Side-chain recognition between a minibinder and a phage DNA binding protein

A protein surface that mixes aromatic rings, aliphatic side chains and polar groups poses a problem of balance: a partner must cover the nonpolar parts closely while compensating any polar group that it takes out of water. The surface in this case belonged to a DNA binding protein from unclassified Caudoviricetes, and the partner was a 73-residue minibinder. All structures and outcomes were computational predictions, untested by experiment.

Target sequence: MAERSMFNPIPEGQPAYNPIGRVSVGSLSREYNLVACRRCGAALPEEGVYRDQHDGFHLGIDKLYEWALLQEQKAGNA

Starting binder sequence: SVEEKLEMFDKIIEEEEEYIEGLMELLSEDDPEVAEIIISSNRTLKKKVKALLRLLRRLERRDDEDDEDDEDE

A model of the two together, with the target as the first chain:
């Protein structure tokens, strides 16, 4: 149950990421907002390209998962 | 083929791991507890994707058996 929850899409109208806190990058004197992916729990900065990259990870994993389920259905039914 | 899907899986995982390592380098200087949160979340992610890897490897075994079509001869 819990392991398969990351393969379910987030319902439309709900956020894909939850805020979990702010961090300071001392070398840059900047603050970043950390968010957690609601699908898998991965923590990453809200700013920049980090969410887009992580979304691409899920897209690739989703495609592989759906393909694998289809293959197992074929093998199981003959 | 399953072999192609296994290669895609490995590549997707490697890219995500390199991405997380980059986040670690960016953030680890400021707060070790934040770095630990990122490490822990990445380890949890790897556990979840390993179930998919096991499914792909089991399908790979079935393909090998099916490729030996004349095994019933």
């Amino acid at each position: 149950m819990a392991e398969r929850s990351m393969f379910n899409p987030i319902p439309e109208g709900q956020p894909a990421y939850n805020p979990i806190g702010r961090v300071s990058v001392g070398s840059l004197s900047r603050e970043y907002n950390l968010v957690a992916c609601r699908r898998c729990g991965a923590a990453l900065p809200e700013e920049g390209v980090y969410r887009d990259q992580h979304d691409g990870f899920h897209l690739g994993i989703d495609k592989l998962y759906e393909w694998a389920l289809l293959q197992e259905q074929k093998a199981g039914n003959a | 083929s399953v072999e192609e899907k296994l290669e895609m899986f490995d590549k997707i995982i490697e890219e995500e791991e390199e991405y997380i390592e980059g986040l670690m380098e960016l953030l680890s200087e400021d707060d070790p507890e934040v770095a630990e949160i990122i490490i822990s979340s990445n380890r949890t992610l790897k556990k979840k994707v390993k179930a998919l890897l096991r499914l792909l490897r089991r399908l790979e075994r079935r393909d090998d058996e099916d490729d030996e079509d004349d095994e019933d001869e």

In the starting model, the binder's first helix ran along the target's helical residues from Trp67 to Tyr50. Its second helix passed the target's strand at Ala42 and Ala43 and returned toward Glu72. A script chose the replacements, and each design was made from and compared with the best so far, called the reference. Initially this was the starting binder.

The first design changed serine 1 to aspartate and isoleucine 12 to phenylalanine, and it was predicted to bind less favorably than the reference. Binder Ser1 had only grazed target Trp67, whereas Ile12 had rested against target Phe57, Gly60 and Ile61. A ring may have been too bulky there, but the variant could not be placed reliably on the target, and it was discarded.

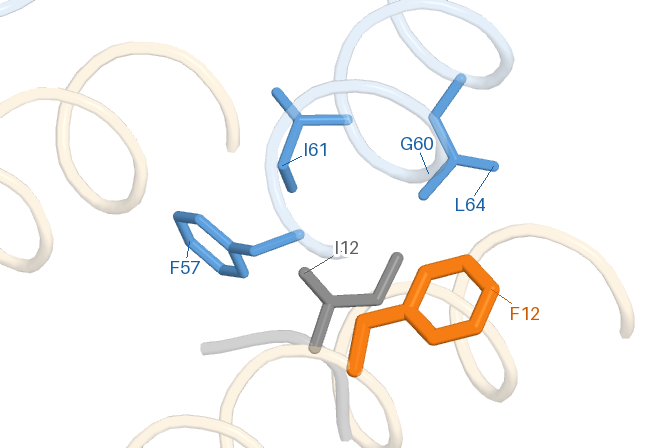
Isoleucine 12 to phenylalanine, with the old side chain in gray, the new one in orange and target Phe57, Gly60, Ile61 and Leu64 in blue. Dashes in these pictures mark polar contacts in a single prediction; a bond that most other predictions lack is treated as absent in the text.

With isoleucine 12 to phenylalanine and glutamate 16 to tryptophan, the binder was predicted to hold the target less firmly. Binder Glu16 had lain against target Phe57 and formed a hydrogen bond to His54. Again no dependable arrangement emerged, which cast suspicion on the shared Phe12 without isolating it. The reference stood.

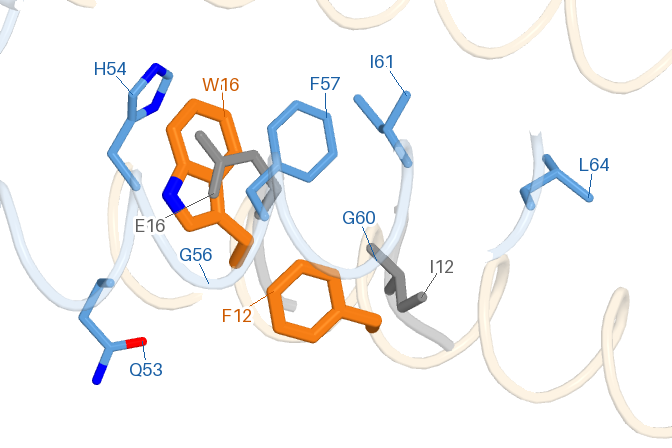
Isoleucine 12 to phenylalanine and glutamate 16 to tryptophan, near target His54, Phe57, Gly60 and Ile61.

On the next prediction, glutamate 16 to phenylalanine and asparagine 42 to histidine would make binding much stronger. Binder Phe16 gave up the hydrogen bond to target His54 but stayed against Phe57, while binder Tyr19 now bonded to His54. In the second helix, His42 met target Ala42, where asparagine had made no lasting contact. Pairing aromatic rings and covering the strand plausibly outweighed the contacts lost by binder Phe9 and Ile12. This design became the reference.

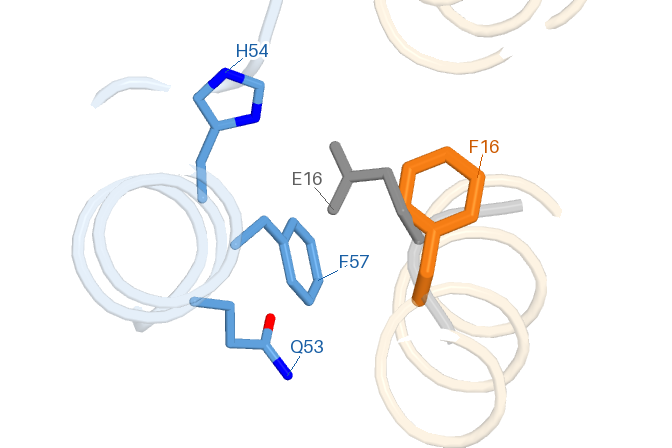
Glutamate 16 to phenylalanine, beside target Gln53, His54 and Phe57.

In simulations of the complex, the variant with lysine 5 to glycine and valine 49 to arginine was predicted to bind less favorably and was set aside. Binder Lys5 had covered target Leu64 and Trp67, and Val49 had met Ile61; both new residues merely brushed the target. Glycine offers no side chain for packing, and arginine brought charge to a nonpolar patch, so either could have been responsible.

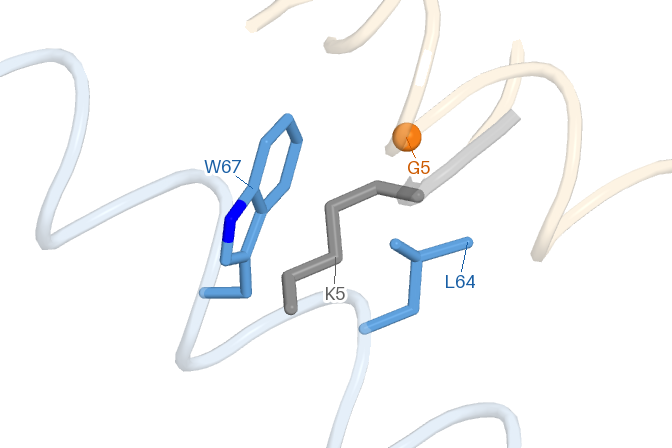
Lysine 5 to glycine, beside target Leu64 and Trp67.

With tyrosine 19 to phenylalanine, the modelled binder held the target more firmly. The ring, on the first helix, remained against target Tyr50, Gln53 and Phe57, although the hydrogen bond to His54 disappeared with the hydroxyl. Binder Glu15 gained contact with target Phe57, and binder Leu27 with target Tyr32 and Pro45. The hydrogen bond had perhaps not repaid the cost of removing the hydroxyl from water. Phe19 was carried forward.

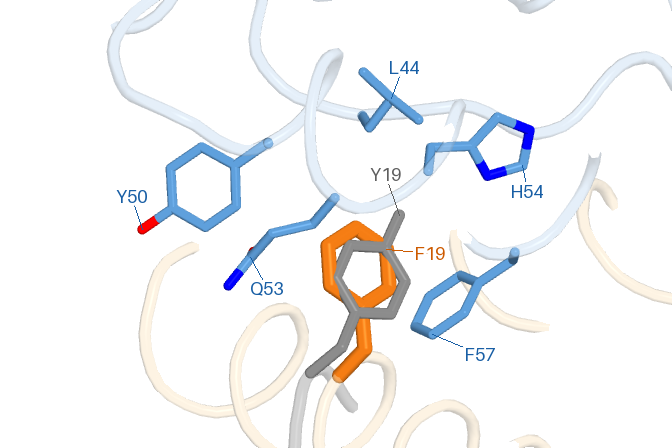
Tyrosine 19 to phenylalanine, among target Tyr50, Gln53, His54 and Phe57.

For leucine 26 to methionine and leucine 52 to phenylalanine, the computed consequence was far worse binding. Binder Met26 kept leucine's partners, target Tyr32 and Tyr50. On the second helix, Phe52 exchanged target Met6 and Ile61 for Phe7 and Ala68, and the backbone hydrogen bond between binder Ser41 and target Ala42 was lost. The larger ring may have shifted the helix. Neither replacement was kept.

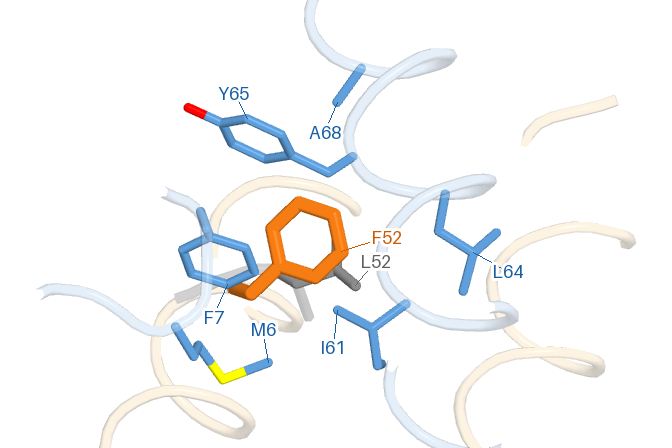
Leucine 52 to phenylalanine, among target Met6, Phe7, Ile61, Leu64, Tyr65 and Ala68.

The variant with isoleucine 12 to histidine and glutamate 29 to leucine was computed to bind far less favorably, leaving the reference unchanged. Binder His12 reached target Phe57 as well as Gly60, but binder Glu15 and Phe19 both left Phe57, and Ser41 lost its backbone bond to target Ala42. In the binder's loop, Leu29 lost glutamate's contact with target Val25. A polar ring at position 12 may have displaced useful packing nearby.

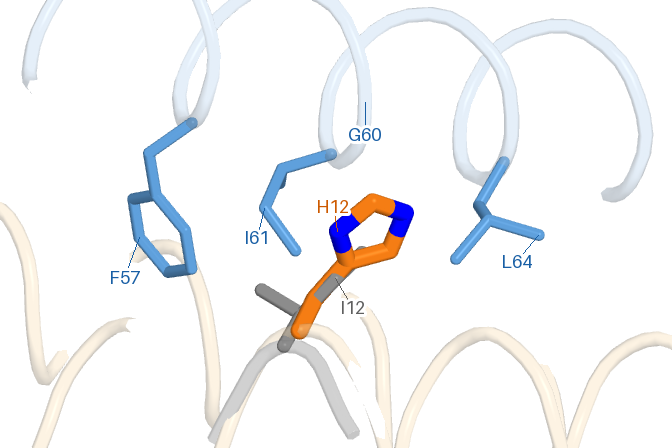
Isoleucine 12 to histidine, near target Phe57, Gly60, Ile61 and Leu64.

With phenylalanine 16 to tyrosine and leucine 55 to methionine, the binder was expected to hold the target less firmly. Binder Tyr16 still touched target Phe57, but binder Ile12 and Ile13 replaced Glu15 and Phe19 around that ring. Binder Met55 kept target Tyr65 and Ala68 and traded Glu72 for Leu69. These exchanges revealed no single cause, and the design was dropped.

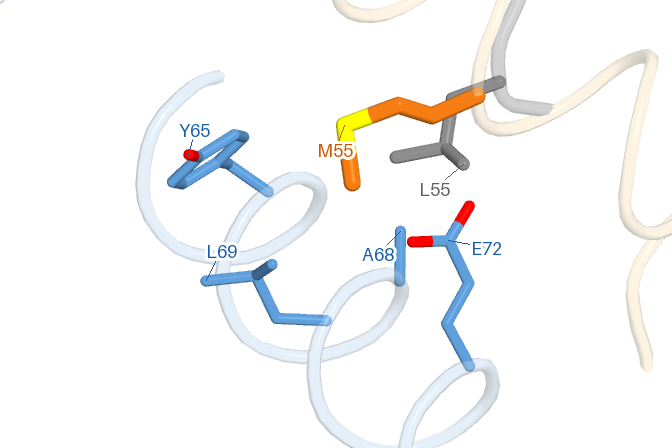
Leucine 55 to methionine, beside target Tyr65, Ala68, Leu69 and Glu72.

Returning histidine 42 to asparagine would, by prediction, make binding weaker. Histidine had lain against target Ala42, which the smaller amide scarcely reached. Made alone, this reversal showed that binder His42 contributed in its own right, probably by covering the strand with its flat ring. The histidine stayed.

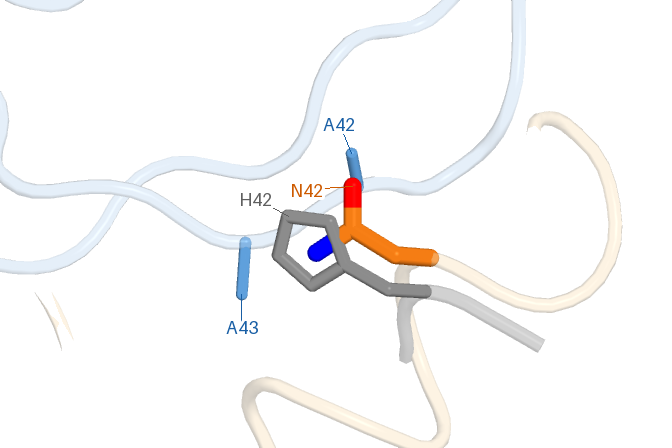
Histidine 42 to asparagine, beside target Ala42 and Ala43.

Changing leucine 23 to isoleucine and leucine 45 to glutamine greatly worsened computed binding. Binder Leu23 had fitted against target Pro45 and Tyr50, and binder Leu45 against target Phe7 and Cys40. The variant had no trustworthy placement, so altered branching at position 23 and a polar amide in nonpolar surroundings at position 45 were only possible explanations. Both replacements were discarded.

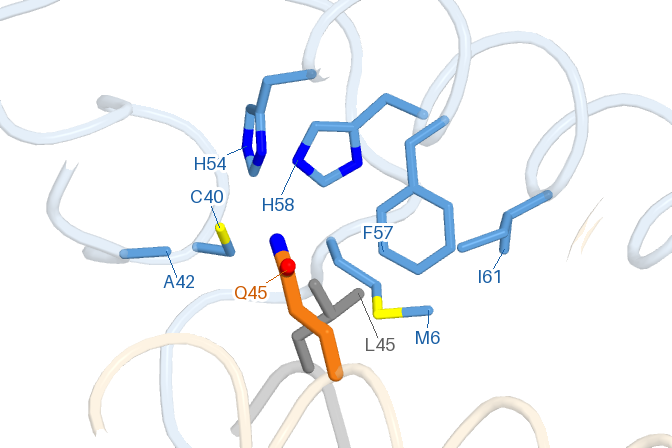
Leucine 45 to glutamine, near target Met6, Cys40, Phe57, His58 and Ile61.

The design with lysine 48 to aspartate and leucine 55 to phenylalanine was predicted to bind less favorably than the reference and was not retained. Binder Asp48 preserved the contacts with target Met6 and Phe7, including a hydrogen bond to the Met6 backbone, and Phe55 added target Leu69. Elsewhere, binder Glu15 and Phe19 left target Phe57, and binder Leu45 left target Phe7. The charge reversal or the added bulk may have disturbed the wider fit.

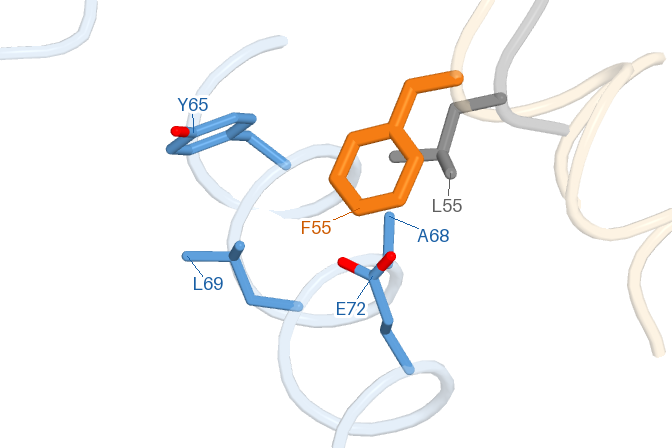
Leucine 55 to phenylalanine, beside target Tyr65, Ala68, Leu69 and Glu72.

With lysine 5 to proline and phenylalanine 9 to leucine, the binder held the target more firmly in the model. Binder Pro5 kept target Trp67 but released Leu64, which binder Leu9 covered as phenylalanine had. Binder Val2 also regained target Trp67. Proline is often tolerated near the start of a helix, and its ring may have suited the face of the tryptophan, although neither replacement was tested alone. Both entered the reference.

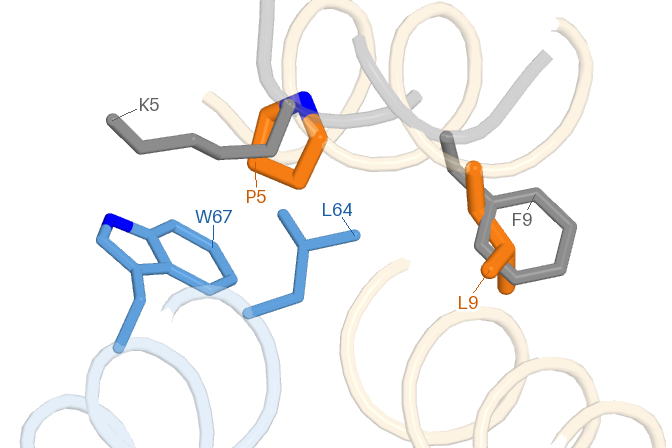
Lysine 5 to proline and phenylalanine 9 to leucine, beside target Leu64 and Trp67.

According to the prediction, phenylalanine 19 to leucine and leucine 27 to phenylalanine would leave binding about the same. Binder Leu19 kept target Tyr50 and Phe57 but lost Gln53, while Phe27 added target Val23 and Val25. Binder Asp30 gained hydrogen bonds to target Ser27, and binder Ser41 lost its bond to target Ala42. Gains and losses apparently cancelled, and the reference stood.

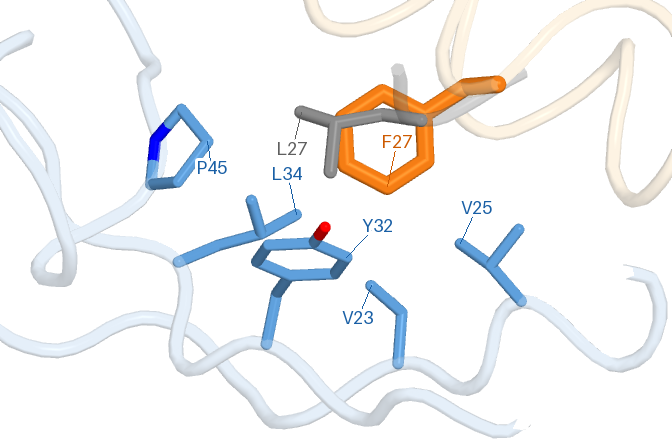
Leucine 27 to phenylalanine, among target Val23, Val25, Tyr32 and Pro45.

For isoleucine 37 to asparagine and leucine 56 to alanine, the predicted result was much poorer binding. Binder Ile37 had only skimmed target Ala43, whereas Leu56 had leaned on target Trp67. Both replacements removed nonpolar surface from the second helix, a plausible cause, but no reliable complex was available to examine. The design was abandoned.

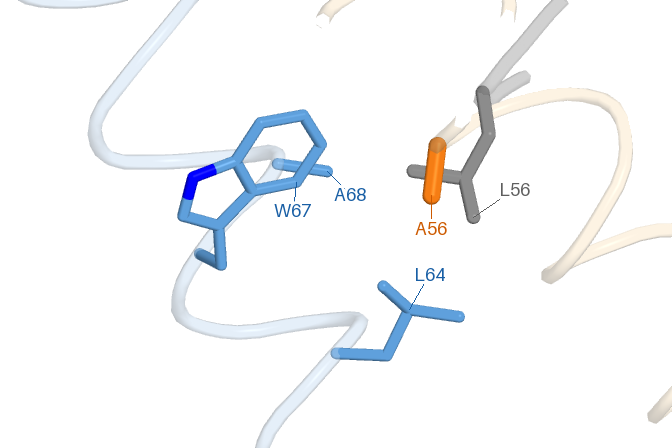
Leucine 56 to alanine, near target Leu64, Trp67 and Ala68.

In simulations of the complex, the isoleucine 37 to phenylalanine variant was predicted to bind about as favorably as the reference. The ring made the glancing contact with target Ala43 a close one and reached target Ile20, while binder Leu52 lost target Met6. The added coverage brought no clear benefit, and Ile37 remained.

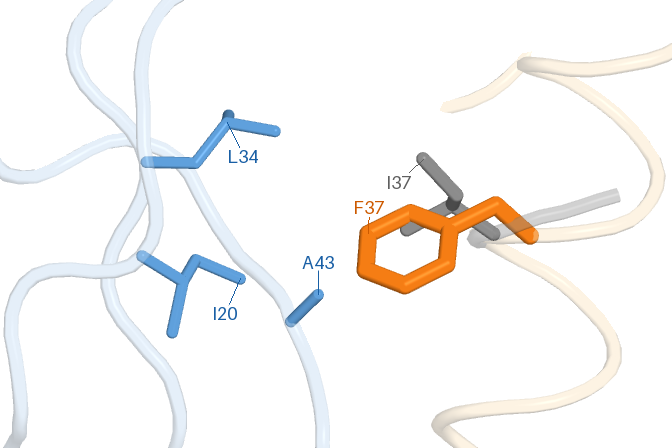
Isoleucine 37 to phenylalanine, near target Ile20, Leu34 and Ala43.

With leucine 45 to phenylalanine and leucine 55 to arginine, the binder was predicted to hold the target more firmly. Binder Phe45 retained target Phe7, Cys40 and Ile61 and extended to Phe57 and His58, apparently filling the hollow more completely. Binder Arg55 gave up target Ala68, stayed against Tyr65 and formed a salt bridge with Glu72. Fuller packing, charge pairing or both could have explained the gain, and the pair was carried forward.

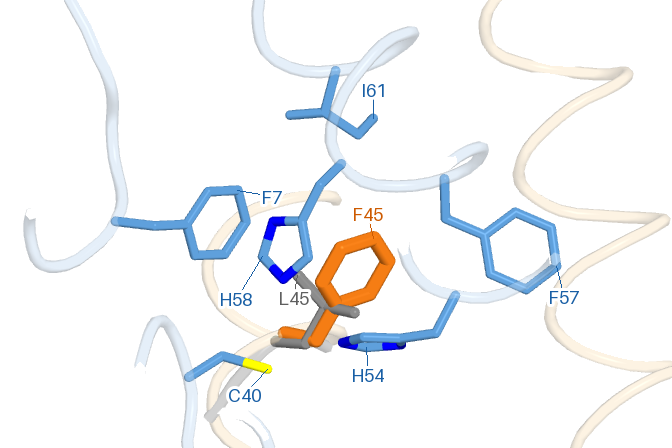
Leucine 45 to phenylalanine, among target Phe7, Cys40, Phe57, His58 and Ile61.

Aspartate 30 to alanine and alanine 35 to glycine would, as modelled, make little difference to binding. In the binder's loop, Asp30 had hardly reached target Gly26 and Ser27, and Ala30 settled against Val25. Binder position 35 had no persistent target contact before or after. Both positions seemed peripheral, and the reference was kept.

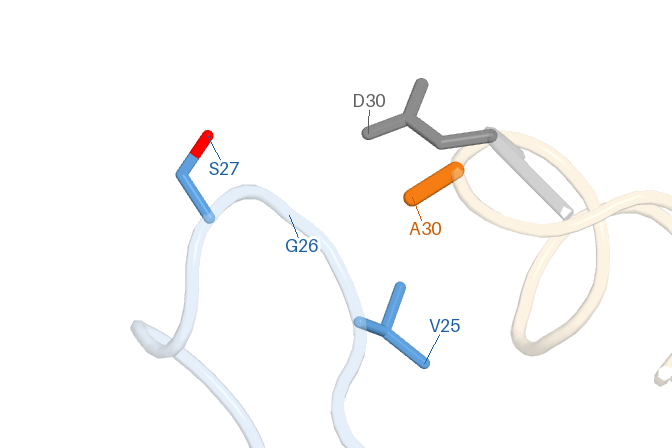
Aspartate 30 to alanine, near target Val25, Gly26 and Ser27.

After leucine 27 to phenylalanine and glutamate 29 to glutamine, computed binding held roughly steady. Binder Phe27 again added target Val23 and Val25, while Gln29 lost what had been a marginal contact. Binder Leu26 left target Tyr50, and Ser41 lost its backbone bond to target Ala42, which may have offset the ring's greater reach. Neither replacement was adopted.

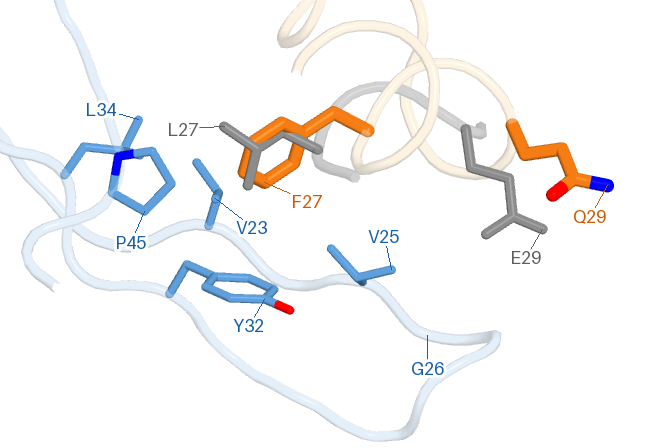
Leucine 27 to phenylalanine and glutamate 29 to glutamine, near target Val23, Val25, Tyr32 and Pro45.

The variant with leucine 27 to phenylalanine and leucine 59 to methionine was expected to bind less favorably and was not kept. Here binder Phe27 touched only leucine's partners, target Tyr32 and Pro45, yet the losses at binder Leu26 and Ser41 recurred. Binder Met59 exchanged target Gln71 for Trp67. The decline could have reflected either the methionine or a ring that disturbed the fit without adding coverage.

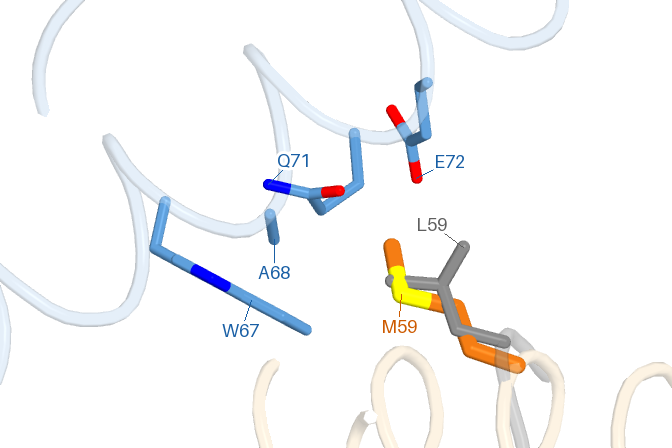
Leucine 59 to methionine, beside target Trp67, Ala68, Gln71 and Glu72.

The best design overall was the one that introduced Phe45 and Arg55, having inherited Pro5, Leu9, Phe16, Phe19 and His42. It was predicted to bind far better than the starting binder, and its interface was modelled with confidence.

Final binder sequence: SVEEPLEMLDKIIEEFEEFIEGLMELLSEDDPEVAEIIISSHRTFKKKVKALLRRLRRLERRDDEDDEDDEDE

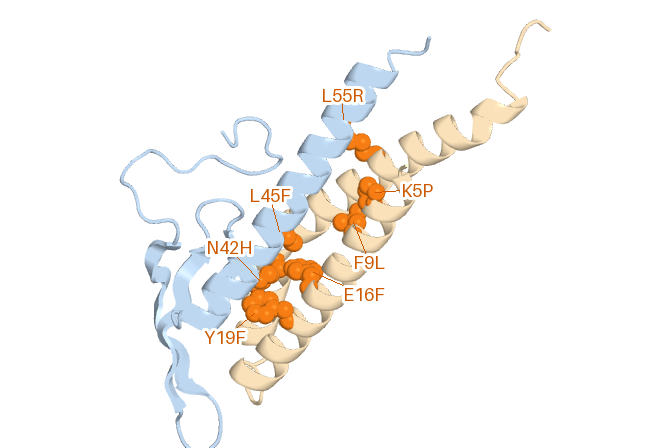
The whole final complex, with the target in pale blue, the binder in pale orange and side chains that differ from the start as orange spheres.

The predictions favored a binder that surrounded target Phe57 with nonpolar rings at positions 16, 19 and 45 and covered the target's strand with His42, beside the hydrogen bonds from Ser41 to the target's backbone. Among the retained replacements, only phenylalanine over tyrosine at 19 and histidine over asparagine at 42 were established singly. Along the target's helix from Gly60 to Glu72, the favored binder placed aliphatic side chains at 9, 12, 49, 52, 56 and 59, with Pro5 against target Trp67 and Arg55 paired with target Glu72. Binder leucines 23, 26 and 27 covered the patch formed by target Tyr32, Pro45 and Tyr50.

The predictions disfavored designs with rings at binder positions 12 or 52, polar or charged side chains at 45 or 49, or side chains cut short at 5 or 56, although all of this evidence came from paired replacements. Larger rings at 27 and 37 could touch more of the target without improving predicted binding. Added contact appeared useful chiefly when it preserved both the packing around target Phe57 and the hydrogen bonding along the target's strand.